# Designing a nanobody against a Pseudomonas DUF3509 protein

A methionine sits on a helix of the DUF3509 domain-containing protein from Pseudomonas tohonis, offering a flexible, oily side chain among polar and charged neighbours. Our binder is a 114-residue nanobody modelled against this site. Every structure and outcome here is a computational prediction, not a measurement.

Target sequence: MHGQPSALDIQMTLQGRLPGCEVSVAFEGDDRFALHILNGATGEAFSVPGLPLAEYGSRRRLAKLGKQIFEDMVLLKAGVPIGRIHRQGTAIASTSDPRVPPGSAPARQG

Starting nanobody: QVQLVESGGGLVQAGGSLRLSCAASGSLSNVYYMGWYRQAPGKQRELVAAIDNSDRISYADSVKGRFTLSRDNAKNTVYLQMNSLKPEDTAVYYCNVDDGEDYWGQGTQVTVSS

A model of the two together, with the target as the first chain:
Amino acid sequence: MHGQPSALDIQMTLQGRLPGCEVSVAFEGDDRFALHILNGATGEAFSVPGLPLAEYGSRRRLAKLGKQIFEDMVLLKAGVPIGRIHRQGTAIASTSDPRVPPGSAPARQG
Amino acid sequence: QVQLVESGGGLVQAGGSLRLSCAASGSLSNVYYMGWYRQAPGKQRELVAAIDNSDRISYADSVKGRFTLSRDNAKNTVYLQMNSLKPEDTAVYYCNVDDGEDYWGQGTQVTVSS
Repeated sequence: MHGQPSALDIQMTLQGRLPGCEVSVAFEGDDRFALHILNGATGEAFSVPGLPLAEYGSRRRLAKLGKQIFEDMVLLKAGVPIGRIHRQGTAIASTSDPRVPPGSAPARQG
Repeated sequence: QVQLVESGGGLVQAGGSLRLSCAASGSLSNVYYMGWYRQAPGKQRELVAAIDNSDRISYADSVKGRFTLSRDNAKNTVYLQMNSLKPEDTAVYYCNVDDGEDYWGQGTQVTVSS
């Protein structure tokens, strides 16, 4: 993997380090990308915005990012705030109401 | 040290099929994914299909429904069955394995004539 990584390159490298997760990549202009991560086991969703493409042009750096994201997800689940990763569960109000979104994504009984 | 051996490339008419194989020799540790990339003349190398360590398979949109990736874990071998081939599938196809180290095969040429 050399030069500018494709969305699929990023997706596959990160999914290898994020067991049970789906990773979606959105490019932000010419020089950055964002990640949307869905944990299939928990239904939790996360985003990591504003990642510079120049920092992640290699498999090694993407692998390191994946490991860091995994650790961040564990900390967020334990209630520790992490600035570089955002829990998307509070944004489940895709049927949006101007009111404050619900506080818990898994409130619904399976 | 891991070596990747690709085979199965060649010349085929549009609408035809080829089956690529990639066997990993040597010791693989903890494989994160295995898959296939391709590079056409004048284009960037692109991921075609890969299987991750949760056995999830992902395909590039341009090959979905036509290509099928499979794996034989007993031999650390991946296969790419390529059906309904089109001239735009013409490329050098590379096997790639990620086990914490990034391994690439030397590539196998696939040429699809109209």

Numbering runs sequentially along each chain, without an antibody scheme. At the start, the nanobody's Tyr33, Leu47 and Ala50 surround that methionine, the target's Met12. Its CDR3 loop meets the target's Arg17 and Arg59, while CDR2 reaches a strand carrying the target's Glu22. Each round makes swaps in the running best nanobody and is compared with it.

## Round 1: What does Ile57 to Ala do?

Result: The nanobody is predicted to bind much more tightly. Neither side chain at this CDR2 position keeps a steady contact with the target, though framework Leu47 gains one with the target's Asp9. The benefit may be indirect, perhaps a change in how the loop settles. Ala57 is carried forward.

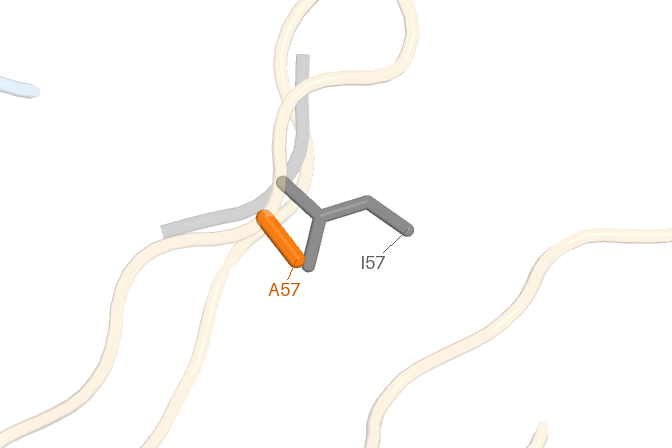
Ile57 to Ala has no target residue close enough to draw; close-ups show old side chains in gray, new ones in orange and target residues in blue. These views use one predicted model apiece and draw its polar contacts as dashes; some don't hold up in repeat predictions, and the text doesn't count them.

## Round 2: How does Asp52 to Ser fare?

Result: It is predicted to bind more weakly. Asp52 in CDR2 hydrogen-bonds to the target's Gln15, whereas serine only rests against it. The shorter side chain probably cannot replace the carboxylate as a partner for glutamine's amide. Asp52 stays.

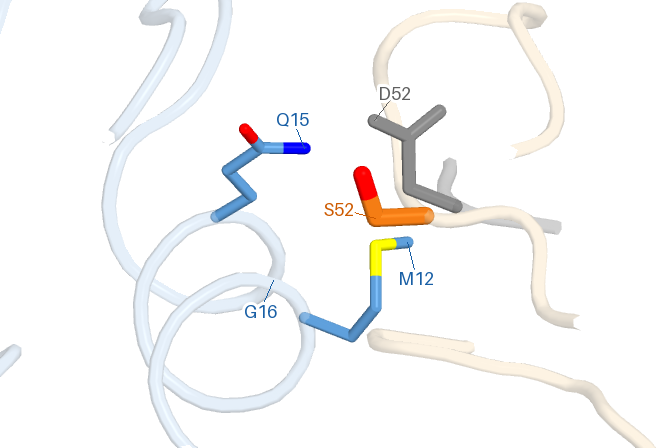
Asp52 to Ser, with the target's Met12, Gln15 and Gly16.

## Round 3: What about Tyr32 to Thr with Tyr33 to Glu?

Result: Predicted binding is much weaker, and the model finds no reliable placement for the nanobody. In CDR1, Tyr32 had covered the target's Gly16 and Arg17, while Tyr33 lay against its Met12 and Thr13 and hydrogen-bonded to its Arg59. Lost ring surface or a charge near the methionine could be responsible, but the swaps cannot be separated. Both are dropped.

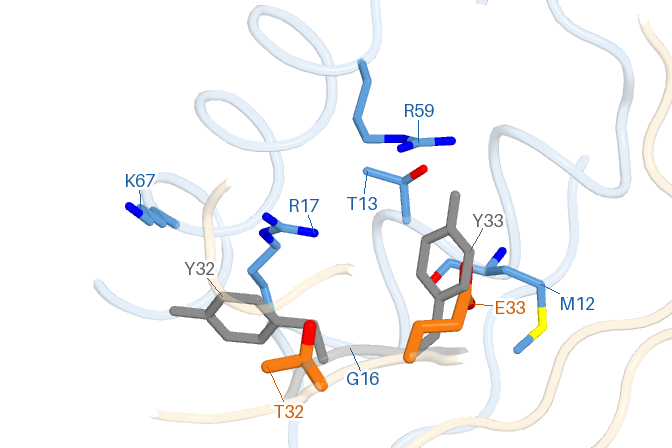
Tyr32 to Thr and Tyr33 to Glu, laid onto the earlier pose, with the target's Met12, Thr13, Gly16, Arg17, Arg59 and Lys67.

## Round 4: Where does Asn96 to Asp lead?

Result: Predicted binding is about the same. This CDR3 position trades a hydrogen bond to the target's Arg59 for a salt bridge, and the backbone of the nanobody's Glu101 also bonds to that arginine. Meanwhile Tyr33, Tyr37 and Asp52 lose contacts with the target's Thr13, Arg59 and Gln15, respectively. Gains and losses may cancel, and Asn96 stays.

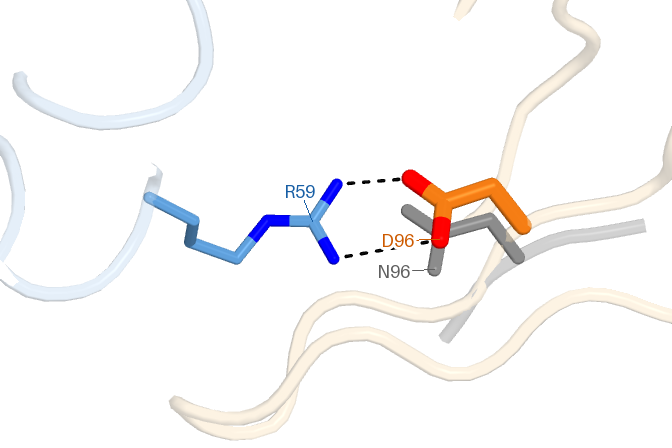
Asn96 to Asp beside the target's Arg59.

## Round 5: What follows from Ala50 to Leu?

Result: This variant is predicted to bind much more weakly, with no trustworthy docked arrangement. Ala50 in CDR2 sits directly against the target's Met12. Leucine is chemically compatible with methionine, so the likely problem is size: it may fill the space the methionine needs. Ala50 stays.

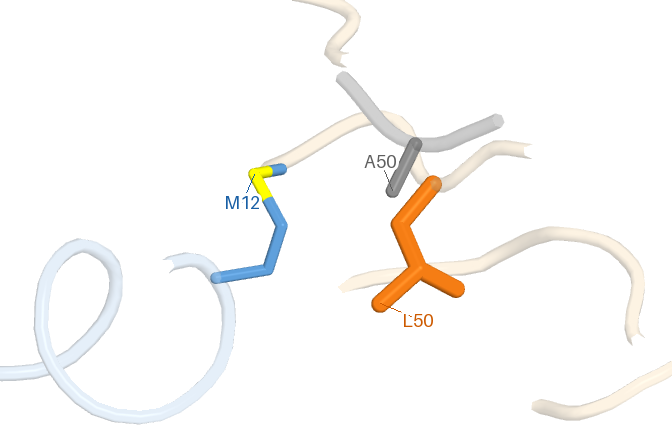
Ala50 to Leu beside the target's Met12.

## Round 6: How do Asp99 to Asn and Asp102 to Glu perform?

Result: Together, these CDR3 swaps are predicted to bind more tightly. Position 99 has no lasting target contact before or after. Glu102 keeps the salt bridge to the target's Arg59 and also lies against its side chain. Glutamate's extra reach may help, as might removing a charge from an acidic loop, but neither swap can take sole credit. Both join the running best.

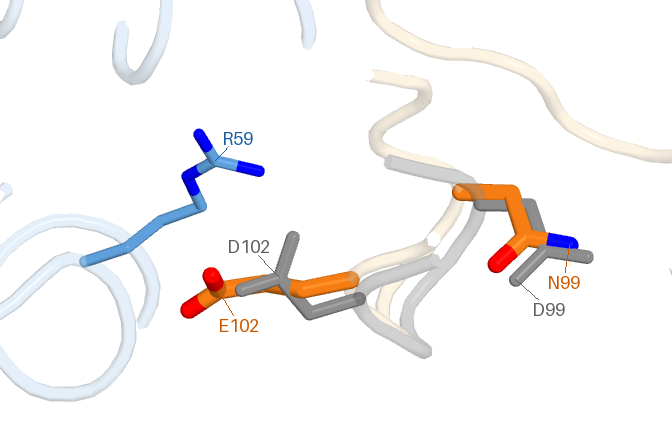
Asp99 to Asn and Asp102 to Glu, with the target's Arg59.

## Round 7: What comes of Tyr33 to Phe with Glu102 to Asp?

Result: The prediction hardly moves. Phe33 still touches the target's Met12 and Thr13, and meets its Arg59 without tyrosine's hydrogen bond. Asp102 retains the salt bridge to that arginine but loses the additional packing. The hydroxyl looks dispensable, although opposing effects could be hidden. Neither swap is kept.

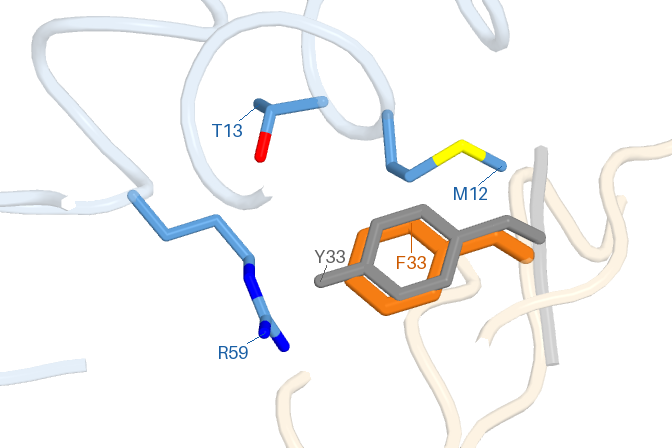
Tyr33 to Phe, with the target's Met12, Thr13 and Arg59.

## Round 8: What happens with Tyr33 to Val?

Result: The nanobody is predicted to bind more tightly. Valine gives up the contacts with the target's Thr13 and Arg59, keeping only its Met12. Elsewhere, Asp52 now touches that methionine and Arg56 meets the target's Glu22. A compact hydrophobic side chain may let CDR2 settle closer than a ring allows. Val33 is carried forward.

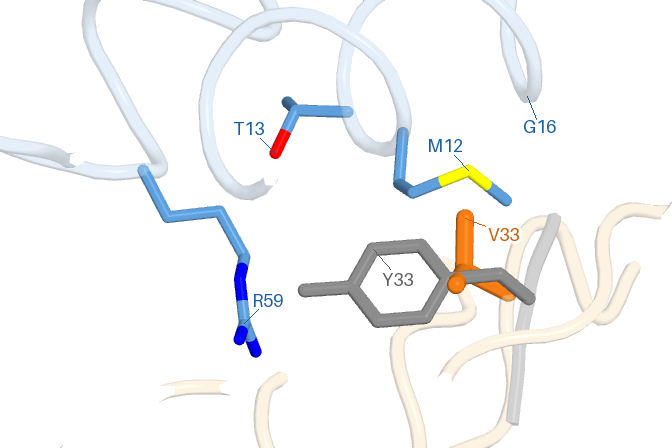
Tyr33 to Val, with the target's Met12, Thr13, Gly16 and Arg59.

## Round 9: What is the effect of Ser58 to Gly?

Result: Predicted binding is essentially unchanged. Ser58 in CDR2 hydrogen-bonds to the target's Gln11, while glycine merely grazes its Leu8 and Met12. The bond seems to add little, perhaps because water can take its place. Ser58 remains.

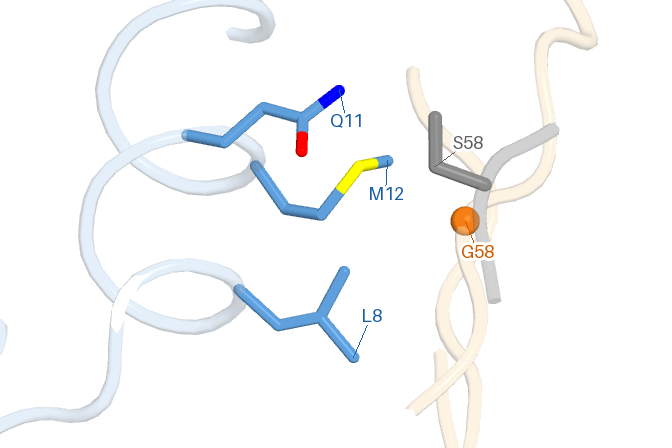
Ser58 to Gly, with the target's Leu8, Gln11 and Met12.

## Round 10: How does Arg56 to Tyr turn out?

Result: Weaker binding is predicted. Arginine lies along the target's Glu22. Tyrosine touches both that residue and the target's Gln15, but the nanobody's Asn53 loses its hydrogen bond to the backbone of the target's Gly16. The bulky ring may fit this edge of CDR2 awkwardly. Arg56 stays.

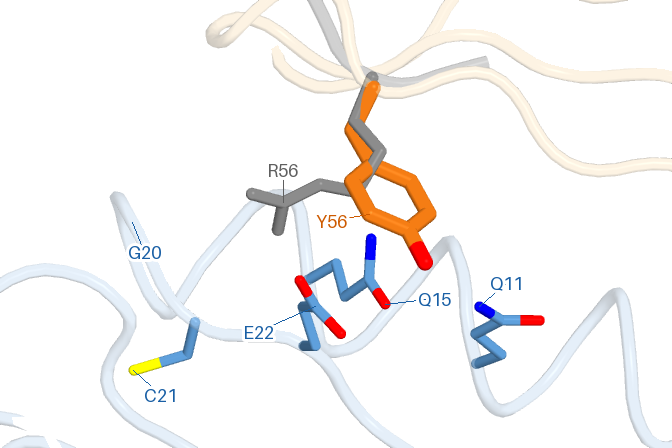
Arg56 to Tyr, with the target's Gln11, Gln15, Gly20, Cys21 and Glu22.

## Round 11: What about Asn96 to Met?

Result: The variant is predicted to bind about as well as the running best. Methionine replaces the hydrogen bond to the target's Arg59 with nonpolar contact, which arginine's long carbon chain can offer. With aspartate also tolerated, this position appears flexible about chemistry. Asn96 remains.

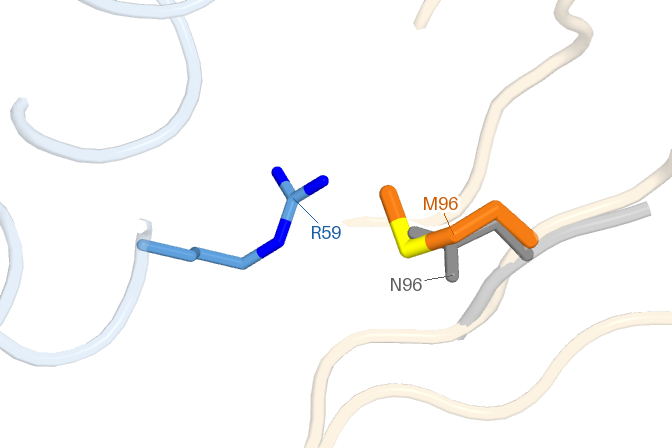
Asn96 to Met beside the target's Arg59.

## Round 12: What do Arg56 to Lys and Asp98 to Glu do?

Result: The pair is predicted to bind much more weakly. Lys56 keeps the contact with the target's Glu22 and adds a salt bridge. In CDR3, Glu98 bridges to the target's Arg17 and touches its Arg59, just as Asp98 does. These contacts do not explain the drop, and both swaps are discarded.

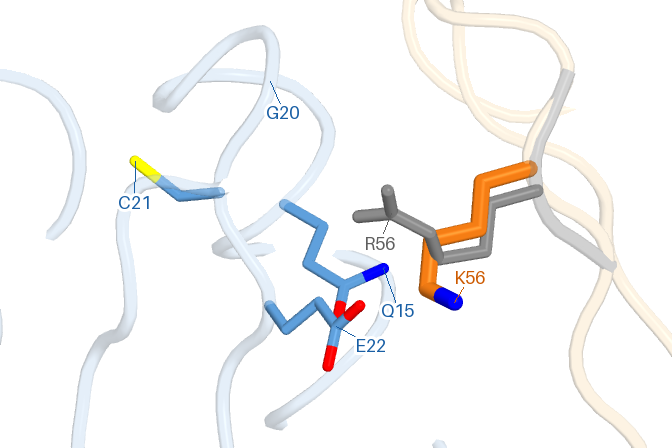
Arg56 to Lys, with the target's Gln15, Gly20, Cys21 and Glu22.

## Round 13: Where does Asp52 to Ala lead?

Result: Predicted binding becomes much weaker, and the nanobody's position is no longer well defined. Asp52 had both touched the target's Met12 and hydrogen-bonded to its Gln15. Alanine cannot make that bond. Together with the serine variant, this suggests the position needs aspartate's reach and polarity, so Asp52 stays.

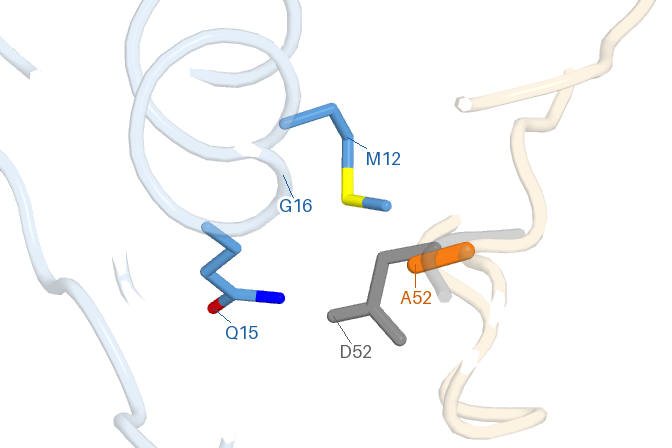
Asp52 to Ala, laid onto the earlier pose, with the target's Met12, Gln15 and Gly16.

## Round 14: How does Gly100 to Asp fare?

Result: There is no clear change in predicted binding. Glycine in CDR3 only brushes the target's Arg17, whereas aspartate forms a salt bridge with it. That arginine already pairs with the nanobody's Asp98, so a second acid may add little. Gly100 remains.

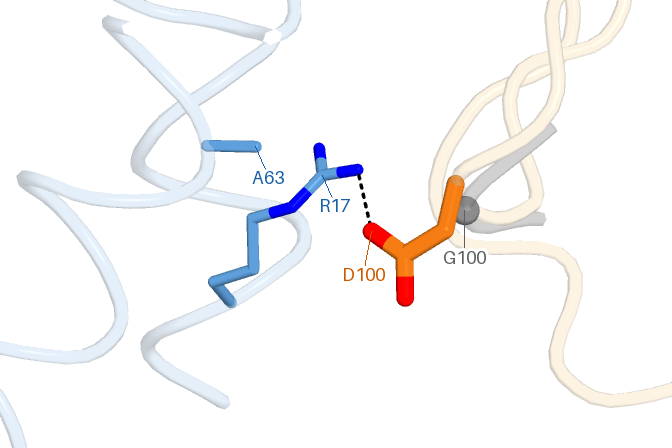
Gly100 to Asp, with the target's Arg17 and Ala63.

## Round 15: What follows from Tyr32 to His?

Result: Predicted binding holds level. Histidine preserves the contacts with the target's Gly16 and Arg17 and adds a hydrogen bond to that glycine's backbone. Either flat ring seems able to cover the patch of helix that glycine leaves open. Tyr32 is retained.

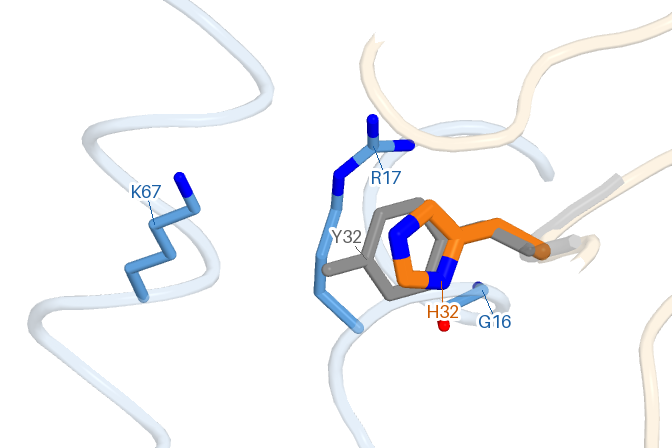
Tyr32 to His, with the target's Gly16, Arg17 and Lys67.

## Round 16: What happens with Ser54 to Phe?

Result: The two designs are predicted to bind similarly. Ser54 in CDR2 hydrogen-bonds to the backbone of the target's Gly20, while phenylalanine leans on its Pro19 and Gly20. Asn53 again loses its bond to the target's Gly16. New nonpolar contact may offset the missing bonds. Ser54 stays.

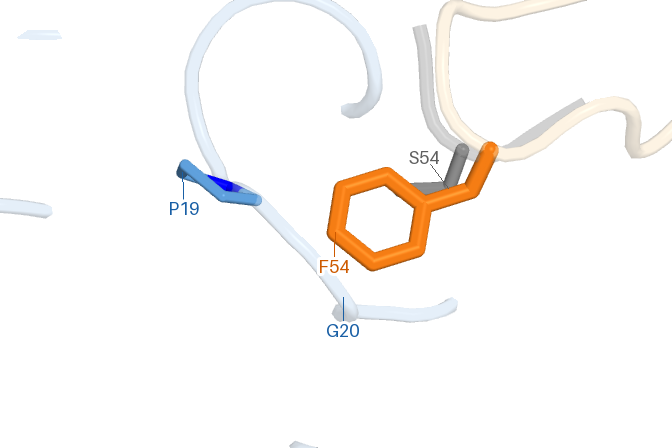
Ser54 to Phe, with the target's Pro19 and Gly20.

## Round 17: How do Ser58 to Gly and Asp98 to Glu perform?

Result: This combination is predicted to bind more weakly. Gly58 again loses the bond to the target's Gln11, and Arg56 slips off the target's Glu22. Glu98 preserves the contacts with the target's Arg17 and Arg59. Since Gly58 alone was neutral, suspicion falls on Glu98 or the pairing. Neither is kept.

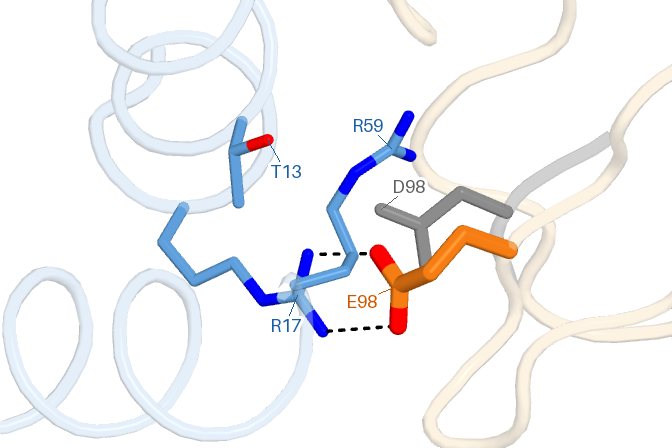
Asp98 to Glu, with the target's Thr13, Arg17 and Arg59.

## Round 18: What comes of Asp98 to Glu with Gly100 to Asp?

Result: The prediction is for weaker binding. Glu98 meets the same two target arginines, but Asp100 now has no stable contact, despite bridging to the target's Arg17 when introduced alone. Every variant containing Glu98 has lost ground, suggesting that its extra length fits poorly, though it is never tested by itself. Both swaps are dropped.

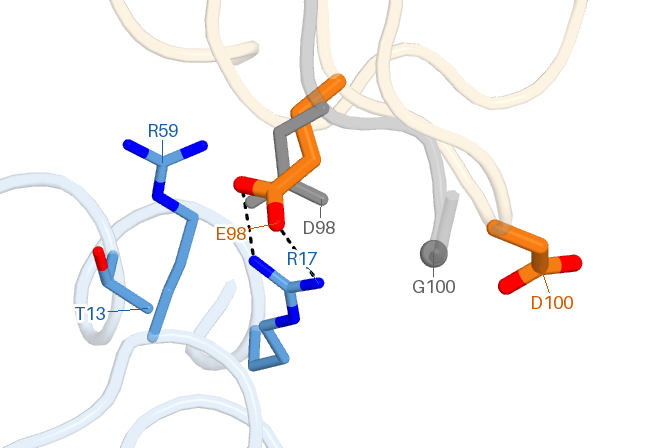
Asp98 to Glu and Gly100 to Asp, with the target's Thr13, Arg17 and Arg59.

## Round 19: What does Arg56 to His do?

Result: Predicted binding stays about the same. Histidine trades arginine's contact with the target's Glu22 for glancing touches on its Met12, Gln15, Cys21 and Glu22. A firm positive charge therefore seems unnecessary, and tyrosine's trouble may have been its greater bulk. Arg56 remains.

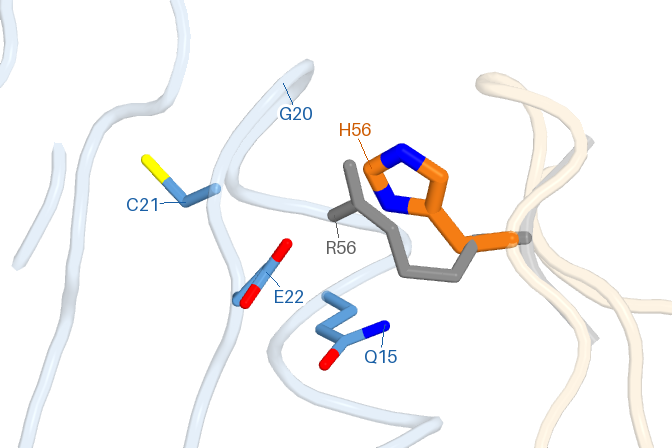
Arg56 to His, with the target's Gln15, Gly20, Cys21 and Glu22.

## What this target wants

The best design overall comes from round 8 and carries Tyr33 to Val, Ile57 to Ala, Asp99 to Asn and Asp102 to Glu. It is predicted to bind much more tightly than the starting nanobody, with a confidently modelled interface.

Final nanobody: QVQLVESGGGLVQAGGSLRLSCAASGSLSNVYVMGWYRQAPGKQRELVAAIDNSDRASYADSVKGRFTLSRDNAKNTVYLQMNSLKPEDTAVYYCNVDNGEEYWGQGTQVTVSS

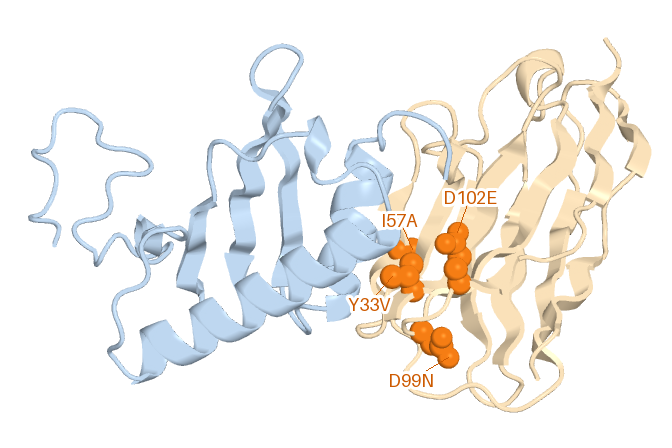
The final complex, with the target in pale blue, the nanobody in pale orange and side chains that differ from the start as orange spheres.

The predictions favor compact hydrophobic side chains around the target's Met12, namely Val33 and Ala50, with Asp52 alongside to hydrogen-bond to the target's Gln15. A ring at nanobody position 32, tyrosine or histidine, suits the target's Gly16 and Arg17. Alanine is preferred to isoleucine at position 57, despite making no steady contact.

For the target's arginines, the predictions favor Asp98 facing Arg17 and an acid at position 102 facing Arg59, with Glu102 alongside Asn99 in the best design. Framework Tyr37 and Leu47, never varied, complete the interface at the target's Leu8, Asp9 and Arg59. Nanobody positions 54, 58, 96 and 100 tolerate the single swaps tried.

The predictions argue against leucine at 50, serine or alanine at 52, tyrosine at 56, the Thr32 and Glu33 pair and, probably, glutamate at 98. On this surface, a well-sized side chain appears to matter more than an extra salt bridge.